The target is a MerR family transcriptional regulator from Bacteroidota, possibly a single domain of the full protein. Its binding site combines a loop near the amino terminus with neighbouring helices, and the binder is a 112-residue nanobody. All structures and binding effects described here come from prediction rather than measurement.

Target sequence: MMKEDNPLTKLYYAISEVADMLHIAPSVIRYWETEFTQIHPAKNSKGERKFTAKDIEILQQIHYLVKDKGFTIEGARKELDAQKQEKKEDQQLLVKLRELRKKITQFKEQLS

Starting nanobody sequence: EVQLVESGGGLVQAGGSLRLSCVASGIYYISIHMAWYRQPPGNERDWVATILSDTTYYADSVKGRFTVSRDNAKNTLYLQMNSLEPEDTATYYCWDPLRKIWGQGTLVTVSS

Computed backbone of the complex, before any changes:
């Protein structure tokens, strides 16, 4: 049943539900699945696609890049890859900064 | 990393109006599924409104007075608050259920 405070509570969504949410045809979603490796929905025993909330998030990012920002499919693919690499580099930097802060705190405590 | 930033809060007299805005930082977008919550002083966060694609949902306490909307061209989520009452005093948060992220909050104070 739909919940008014959080209507997206299901574990899985059918392609028609996702298409309705994004205002695109199911054929567009199937096409993007062939063009973007990040979209890989499971299928039920009848062969019907099952989309998770994570799959919807990725599809929405693609929709935004292609539809709102005017990227080509190749451009959107490159942008998604660049975002992924930037996030990875930021996480590595944060780890190093946390290690440095810990060493500075330990040094200060030794002086007092 | 994606951050949500609310703005538009402030001090307003009872019967007045405010419009809150929520934007996503960087190259990210405002999701098709967004919500507004509020936290009155000394209380828990309460659901206010939800938008899923073109469909809107409201808590009974704000129905008819508040309107949630999205402007895709500006990549902005709005909450139009009319006929404000002192009981509407709270910190208002936007929330992205798909990404599981909260905004930083904007304070609304309604004086009698």
């Amino acid at each position: 049943m739909m919940k008014e405070d959080n209507p997206l509570t299901k574990l899985y969504y059918a392609i028609s539900e996702v298409a309705d949410m994004l205002h695109i045809a199911p054929s567009v979603i199937r096409y993007w699945e062939t063009e973007f490796t990040q979209i890989h929905p499971a299928k039920n025993s009848k062969g019907e696609r099952k989309f998770t909330a994570k799959d919807i998030e990725i599809l929405q990012q693609i929709h935004y890049l292609v539809k709102d920002k005017g990227f080509t499919i190749e451009g959107a693919r490159k942008e998604l890859d660049a975002q992924k690499q930037e996030k990875k580099e930021d996480q590595q930097l944060l780890v190093k900064l946390r290690e440095l802060r810990k060493k500075i705190t330990q040094f200060k405590e030794q002086l007092s | 990393e994606v951050q949500l930033v609310e703005s538009g809060g402030g001090l307003v007299q009872a019967g007045g109006s405010l419009r809150l805005s929520c934007v996503a930082s960087g190259i990210y977008y405002i999701s098709i599924h967004m919500a507004w919550y509020r936290q009155p002083p000394g209380n828990e966060r309460d659901w206010v409104a939800t938008i899923l694609s073109d469909t809107t949902y409201y808590a009974d306490s704000v129905k008819g007075r508040f309107t949630v909307s999205r402007d895709n061209a500006k990549n902005t989520l709005y909450l139009q608050m009319n006929s404000l009452e002192p009981e509407d005093t709270a910190t208002y948060y936007c929330w992205d259920p798909l990404r599981k992220i909260w905004g930083q909050g904007t304070l609304v104070t309604v004086s009698s």

Residues are numbered sequentially along each chain, without an antibody numbering scheme. In the starting model, the binder's CDR1 loop lies against the target helix bearing Gln60 and Tyr64, CDR2 reaches target Pro7, Leu8, Met21 and His23, and CDR3 meets target Ala53 and Glu57. Each candidate is made from the running best, initially this starting design, and compared with it.

The first candidate carries p.Tyr29Leu in CDR1, and the result is a loss in predicted binding. Binder Tyr29 lies against target Gln60, Gln61 and Tyr64 and hydrogen-bonds to the backbone of Glu57. The variant cannot be placed reliably on the target. Leucine lacks both the broad ring and the hydroxyl, so it probably covers this helical surface less well. The starting design is retained.

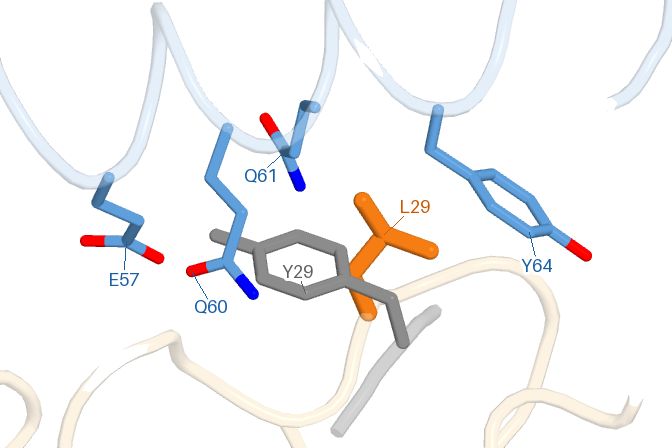
The p.Tyr29Leu substitution beside target Glu57, Gln60, Gln61 and Tyr64, with the old side chain gray, the new one orange and target residues blue. Throughout, dashed lines are the polar contacts of just the one model drawn; a bond that most other predictions lack is treated as absent in the text.

In CDR3, p.Pro97Glu yields a binder predicted to grip the target far more firmly. Proline only grazes target Asn6, whereas glutamate rests against target Thr9 and hydrogen-bonds to it. The pose also shifts: binder Tyr28 meets target Tyr64, the backbone of binder Ile30 bonds to target Gln60, and binder Glu44 forms a salt bridge with target Lys3. Binder Ser31 gives up its bond to Gln60, and binder His33 leaves target Asn6 and Pro7. The gain may reflect both the new polar anchor and this reseating. This candidate becomes the running best.

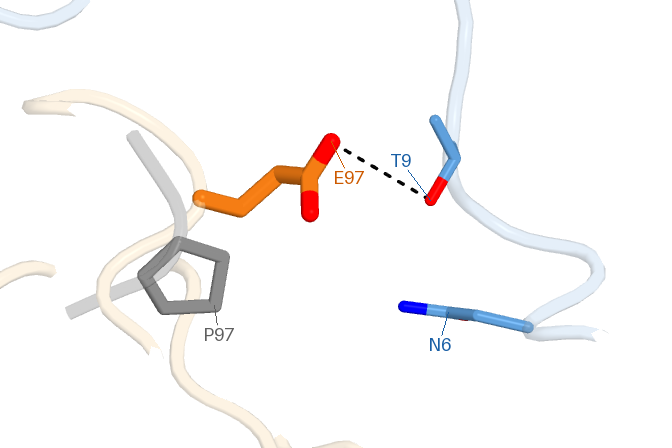
The p.Pro97Glu substitution with target Asn6 and Thr9.

The CDR1 substitution p.Tyr28Gln leaves the nanobody about as good a binder in the prediction. Glutamine leans on target Tyr64 just as tyrosine does, suggesting that this contact does not require an aromatic partner. The substitution is not adopted.

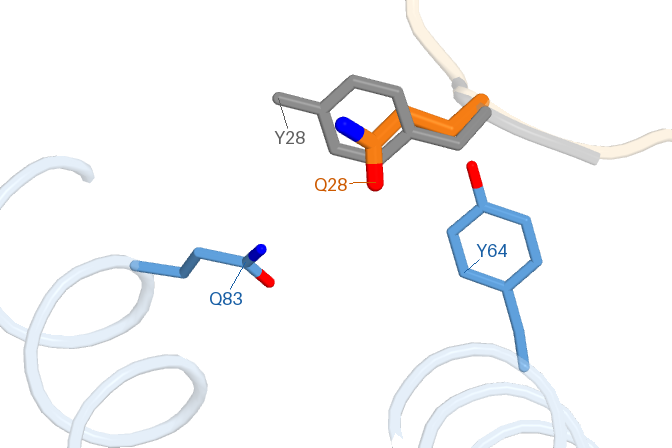
The p.Tyr28Gln substitution with target Tyr64 and Gln83.

Following p.Ser53Phe in CDR2 and p.Arg99Tyr in CDR3, the nanobody is expected to bind much more weakly. Binder Ser53 fits against target Met21 and hydrogen-bonds to its backbone and to His23, while binder Arg99 forms a salt bridge with target Glu57. Phenylalanine cannot make the serine's bonds, and tyrosine lacks the arginine's charge. No dependable pose emerges, and either change could be responsible. Both are discarded.

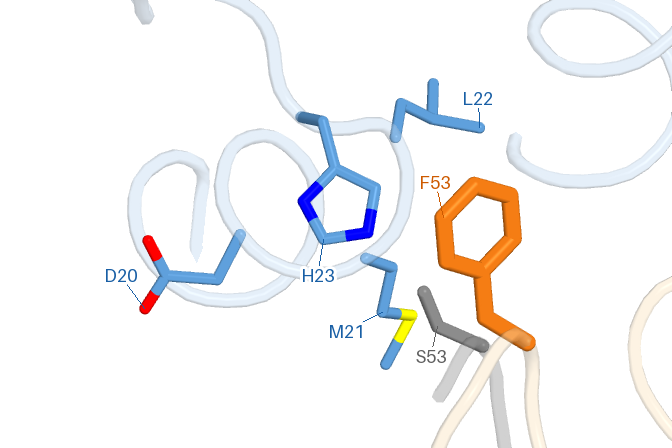
The p.Ser53Phe substitution with target Asp20, Met21, Leu22 and His23.

Benchmarked against the running best, the p.Ile32Val variant ranks lower for predicted binding. In CDR1, Ile32 touches target Met21, Leu22 and Gln60, and its backbone bonds to Gln60. Valine, one carbon shorter, keeps the Gln60 contacts but no longer reaches the two hydrophobic residues, which plausibly explains the loss. The bond from binder Glu97 to target Thr9 also disappears, as does the contact between binder Tyr28 and target Tyr64. Isoleucine stays.

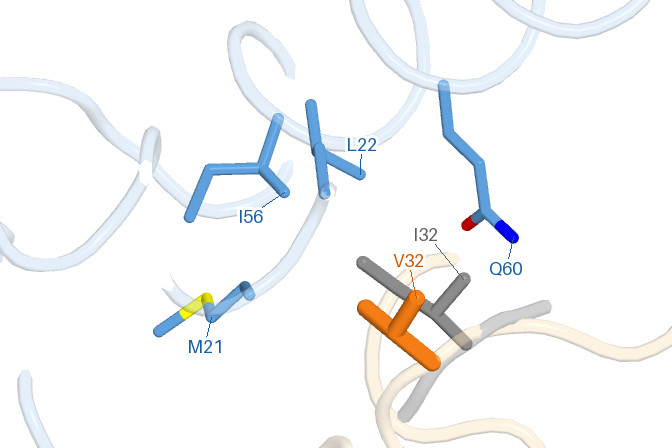
The p.Ile32Val substitution with target Met21, Leu22, Ile56 and Gln60.

The p.Leu98Ser variant is modelled as a much weaker binder than the running best. Leu98 of CDR3 nestles against target Ala53, Ile56 and Glu57. A small, polar serine would probably leave this partly hydrophobic patch uncovered, although the variant has no reliable pose in which to check this. Leucine is kept.

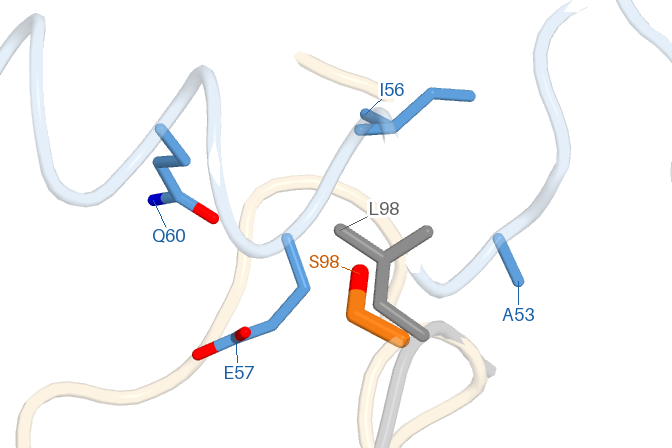
The p.Leu98Ser variant laid onto the earlier design's pose, with target Ala53, Ile56, Glu57 and Gln60.

When p.Ser31Gln in CDR1 is combined with p.Asp54Ser in CDR2, the result is a predicted loss relative to the running best. Binder Ser31 only brushes target Gln60, and glutamine finds no steady partner. Binder Asp54 hydrogen-bonds to target His23, whereas serine merely skims target Asp20. Binder Tyr29 also loses its hold on the target helix, although binder Ile27 and Tyr28 pick up contacts there. Both losses could matter, and the effects of the substitutions cannot be separated. Neither is kept.

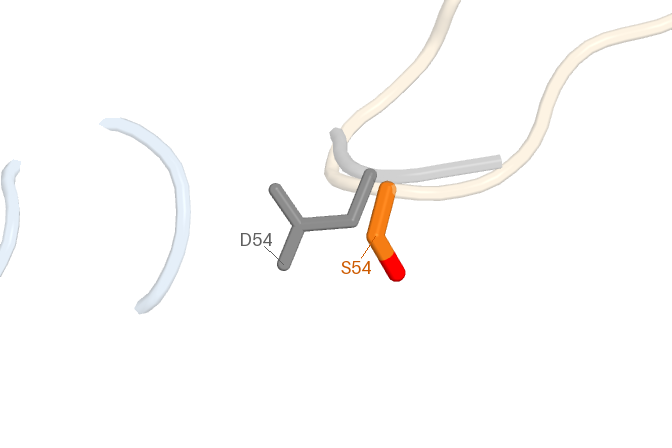
The p.Asp54Ser substitution, with the old binder laid onto the new pose and no target residue close enough to be drawn.

Pairing p.Ile32Tyr with p.Leu98Val yields a binder expected to grip the target far less firmly. Tyrosine may be too bulky where isoleucine meets target Met21 and Leu22, and valine may be too short to span target Ala53, Ile56 and Glu57. With no trustworthy pose and two changes at once, these explanations remain tentative. The running best stands.

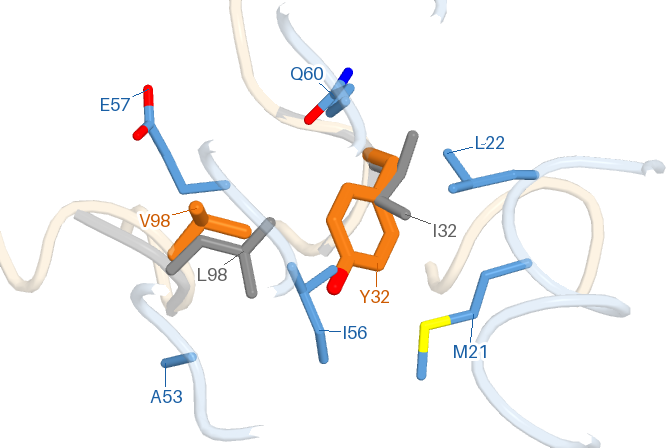
The p.Ile32Tyr and p.Leu98Val variant laid onto the earlier design's pose, with target Met21, Leu22, Ala53, Ile56, Glu57 and Gln60.

In CDR1, p.His33Phe makes the nanobody a stronger predicted binder. In the running best, His33 touches target Leu8 and hydrogen-bonds to target Tyr13. Phenylalanine gives up that bond and lays its ring against both residues, suggesting that nonpolar contact is worth more here. Elsewhere, the salt bridge from binder Glu44 to target Lys3 is lost, but so is a close approach of like charges between binder Asp60 and target Glu4. This candidate becomes the running best.

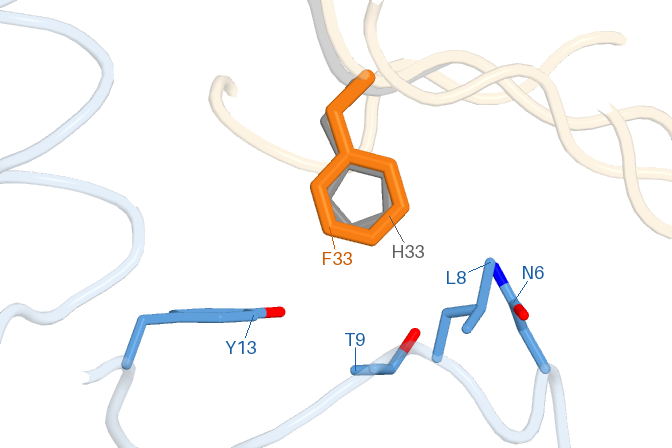
The p.His33Phe substitution with target Asn6, Leu8, Thr9 and Tyr13.

Following p.Ser31Asn and p.Ile32Asp, computed binding is much weaker. Binder Ser31 has little contact to lose, but aspartate at position 32 would set a charge beside hydrophobic target Met21 and Leu22. That is a plausible cost, though the asparagine may contribute and the model settles on no convincing pose. The pair is dropped.

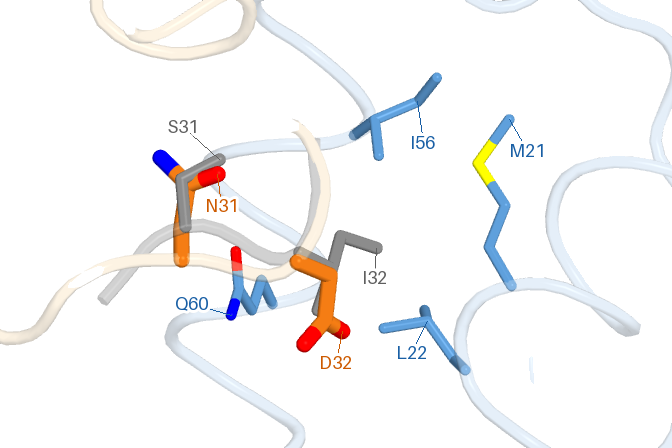
The p.Ile32Asp and p.Ser31Asn variant laid onto the earlier design's pose, with target Met21, Leu22, Ile56 and Gln60.

Against the running best, the p.Ser31Asp variant ranks far lower for predicted binding. Its placement is uncertain, and the faint contact between serine and target Gln60 does not explain so large an effect. One possibility is that the added negative charge is repelled by nearby target Glu57; another is that it disturbs CDR1. Serine remains.

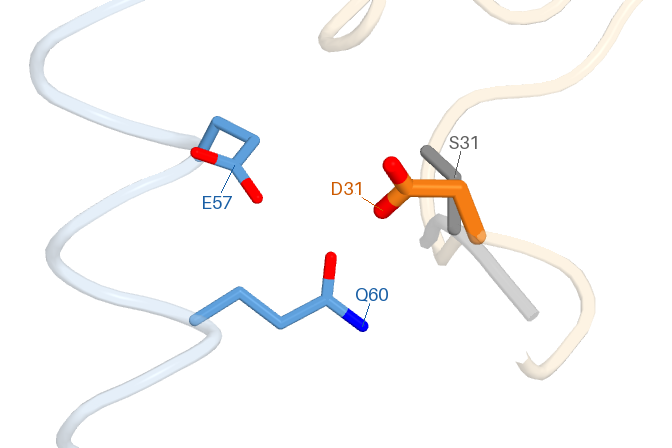
The p.Ser31Asp variant laid onto the earlier design's pose, with target Glu57 and Gln60.

The p.Leu98Tyr variant is expected to be a much weaker binder than the running best. The leucine's contacts with target Ala53, Ile56 and Glu57 give way to an unresolved binding mode. Since both the smaller serine and the larger tyrosine fare badly, this patch appears to need a hydrophobic side chain of about leucine's size. The substitution is set aside.

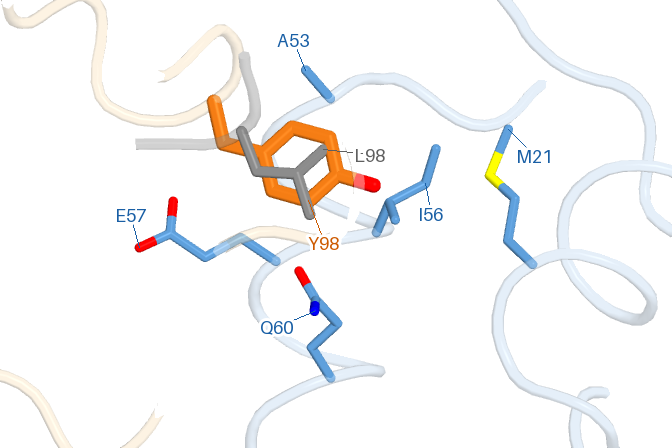
The p.Leu98Tyr substitution with target Met21, Ala53, Ile56, Glu57 and Gln60.

With p.Tyr29Leu and p.Leu98Tyr together, the result is a large loss in predicted binding. The binder residues facing target Gln60, Gln61 and Tyr64 and target Ala53, Ile56 and Glu57 effectively trade identities, and no credible pose results. Each substitution has already been unfavorable alone, and neither appears to compensate for the other. The running best is unchanged.

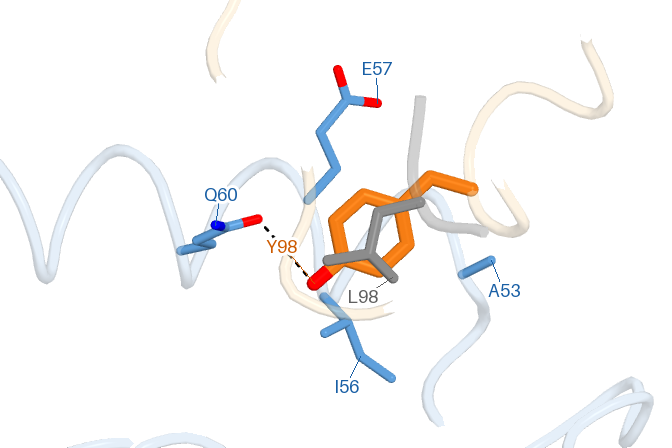
The p.Leu98Tyr substitution in the double variant, with target Ala53, Ile56, Glu57 and Gln60.

Combining p.Tyr28Pro in CDR1 with p.Tyr57Lys in CDR2 yields a binder predicted to grip the target more firmly. Proline preserves the contact with target Tyr64 and may stiffen the loop. Binder Tyr57 touches target Leu8, whereas the long lysine side chain lies along both Pro7 and Leu8. Binder Thr50 leaves Leu8, while framework Trp47 and the backbone of framework Asp60 engage target Glu4, at the price of bringing like charges together again. Neither substitution can be credited alone, and both enter the running best.

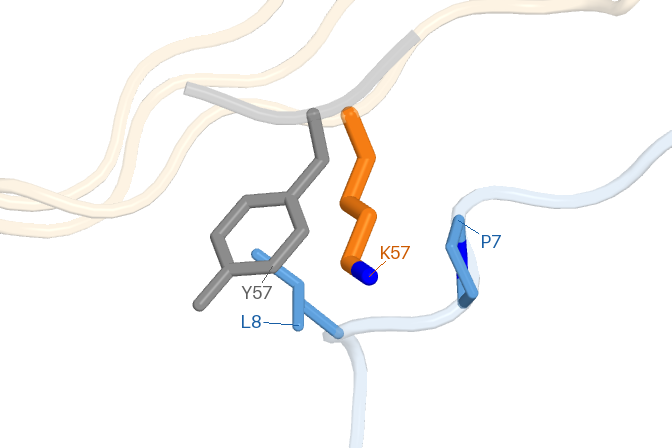
The p.Tyr57Lys substitution with target Pro7 and Leu8.

Together, p.Ser31Leu and p.Glu97Thr leave the nanobody a weaker binder in the model. Leucine makes no lasting target contact, and the shorter threonine only grazes target Asn6 and Thr9, losing the glutamate's hydrogen bond. Binder Ile32 also loses target Met21, Leu22 and its backbone bond to Gln60. A new bond from binder Arg99 to Gln60 apparently does not make up for this. Neither substitution is retained.

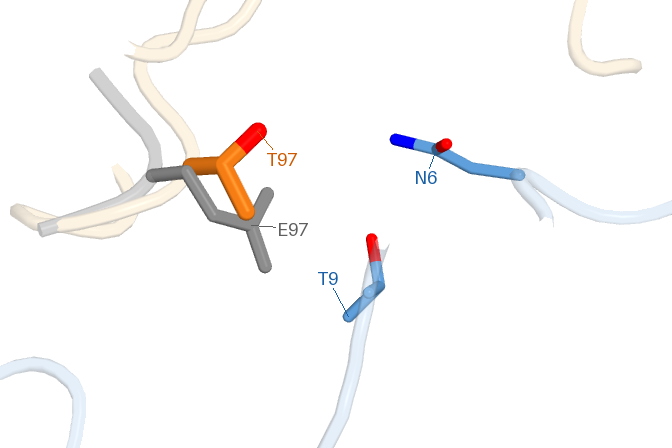
The p.Glu97Thr substitution with target Asn6 and Thr9.

Following p.Tyr29Ser in CDR1 and p.Leu52Asn in CDR2, the nanobody is predicted to bind far more weakly. Where tyrosine covers target Gln60, Gln61 and Tyr64, serine scarcely reaches Gln60. Binder Leu52 bridges target Leu8 and Met21, but the polar asparagine keeps only Met21. The reduced packing at both positions may contribute, and the candidate is passed over.

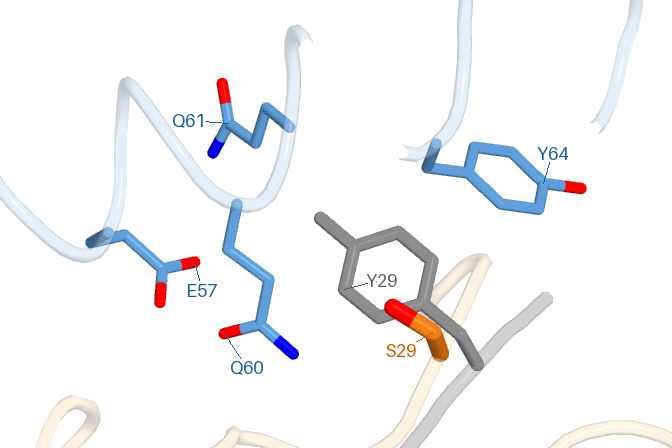
The p.Tyr29Ser substitution with target Glu57, Gln60, Gln61 and Tyr64.

Compared with the running best, the variant carrying p.Tyr29Leu and p.Ser53Leu ranks much lower for computed binding. Binder Leu29 retains only target Tyr64. Binder Leu53 rests against target His23, giving up the serine's contact and backbone bond with target Met21. Binder Asp54 loses its bond to His23 and binder Ile32 leaves target Leu22, suggesting that the extra bulk may unsettle this region, though the two changes are not separable here. Both are discarded.

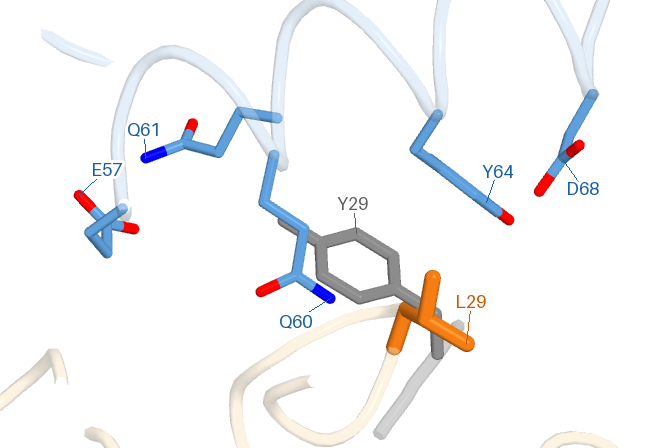
The p.Tyr29Leu substitution with target Glu57, Gln60, Gln61, Tyr64 and Asp68.

The p.Phe33Asn variant is a weaker predicted binder than the running best. Asparagine makes only glancing contact with target Tyr13 and loses target Leu8, although binder Thr50 now touches that leucine. Together with the histidine comparison, this suggests that a nonpolar ring suits the position better than a polar side chain. Phenylalanine stays.

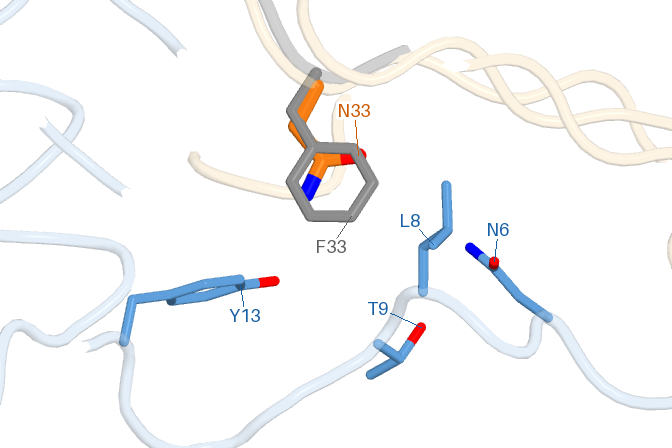
The p.Phe33Asn substitution with target Asn6, Leu8, Thr9 and Tyr13.

The best design overall carries p.Tyr28Pro, p.His33Phe, p.Tyr57Lys and p.Pro97Glu. It is predicted to bind far better than the starting nanobody, and its interface is modelled with confidence.

Final nanobody sequence: EVQLVESGGGLVQAGGSLRLSCVASGIPYISIFMAWYRQPPGNERDWVATILSDTTKYADSVKGRFTVSRDNAKNTLYLQMNSLEPEDTATYYCWDELRKIWGQGTLVTVSS

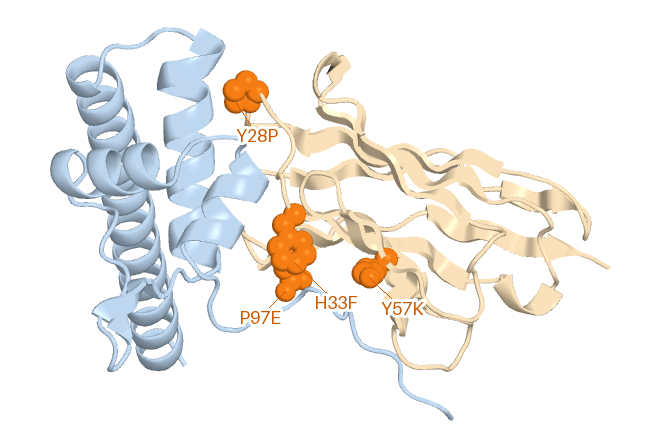
The final complex, with the target pale blue, the binder pale orange and the side chains that differ from the start shown as orange spheres.

Against this target, the predictions favor well-fitted packing supported by polar anchors. The clearest binder preferences are tyrosine at 29 across target Gln60, Gln61 and Tyr64; isoleucine at 32 reaching target Met21 and Leu22; phenylalanine at 33 against target Leu8 and Tyr13; leucine at 98 over target Ala53 and Ile56; and glutamate at 97 bonding to target Thr9.

Evidence from paired changes is less direct, but supports keeping binder Leu52 between target Leu8 and Met21, a small Ser53 bonding to the Met21 backbone, Asp54 beside target His23, and a positive Arg99 opposite target Glu57. Binder Pro28 and Lys57 are favored as a pair, and position 28 accepts varied side chains. The predictions argue against shrinking the packing residues at 29, 32, 33 and 98, adding bulk at 98 or probably at 32 and 53, and placing a negative charge at 31, even though the serine there hardly meets the target.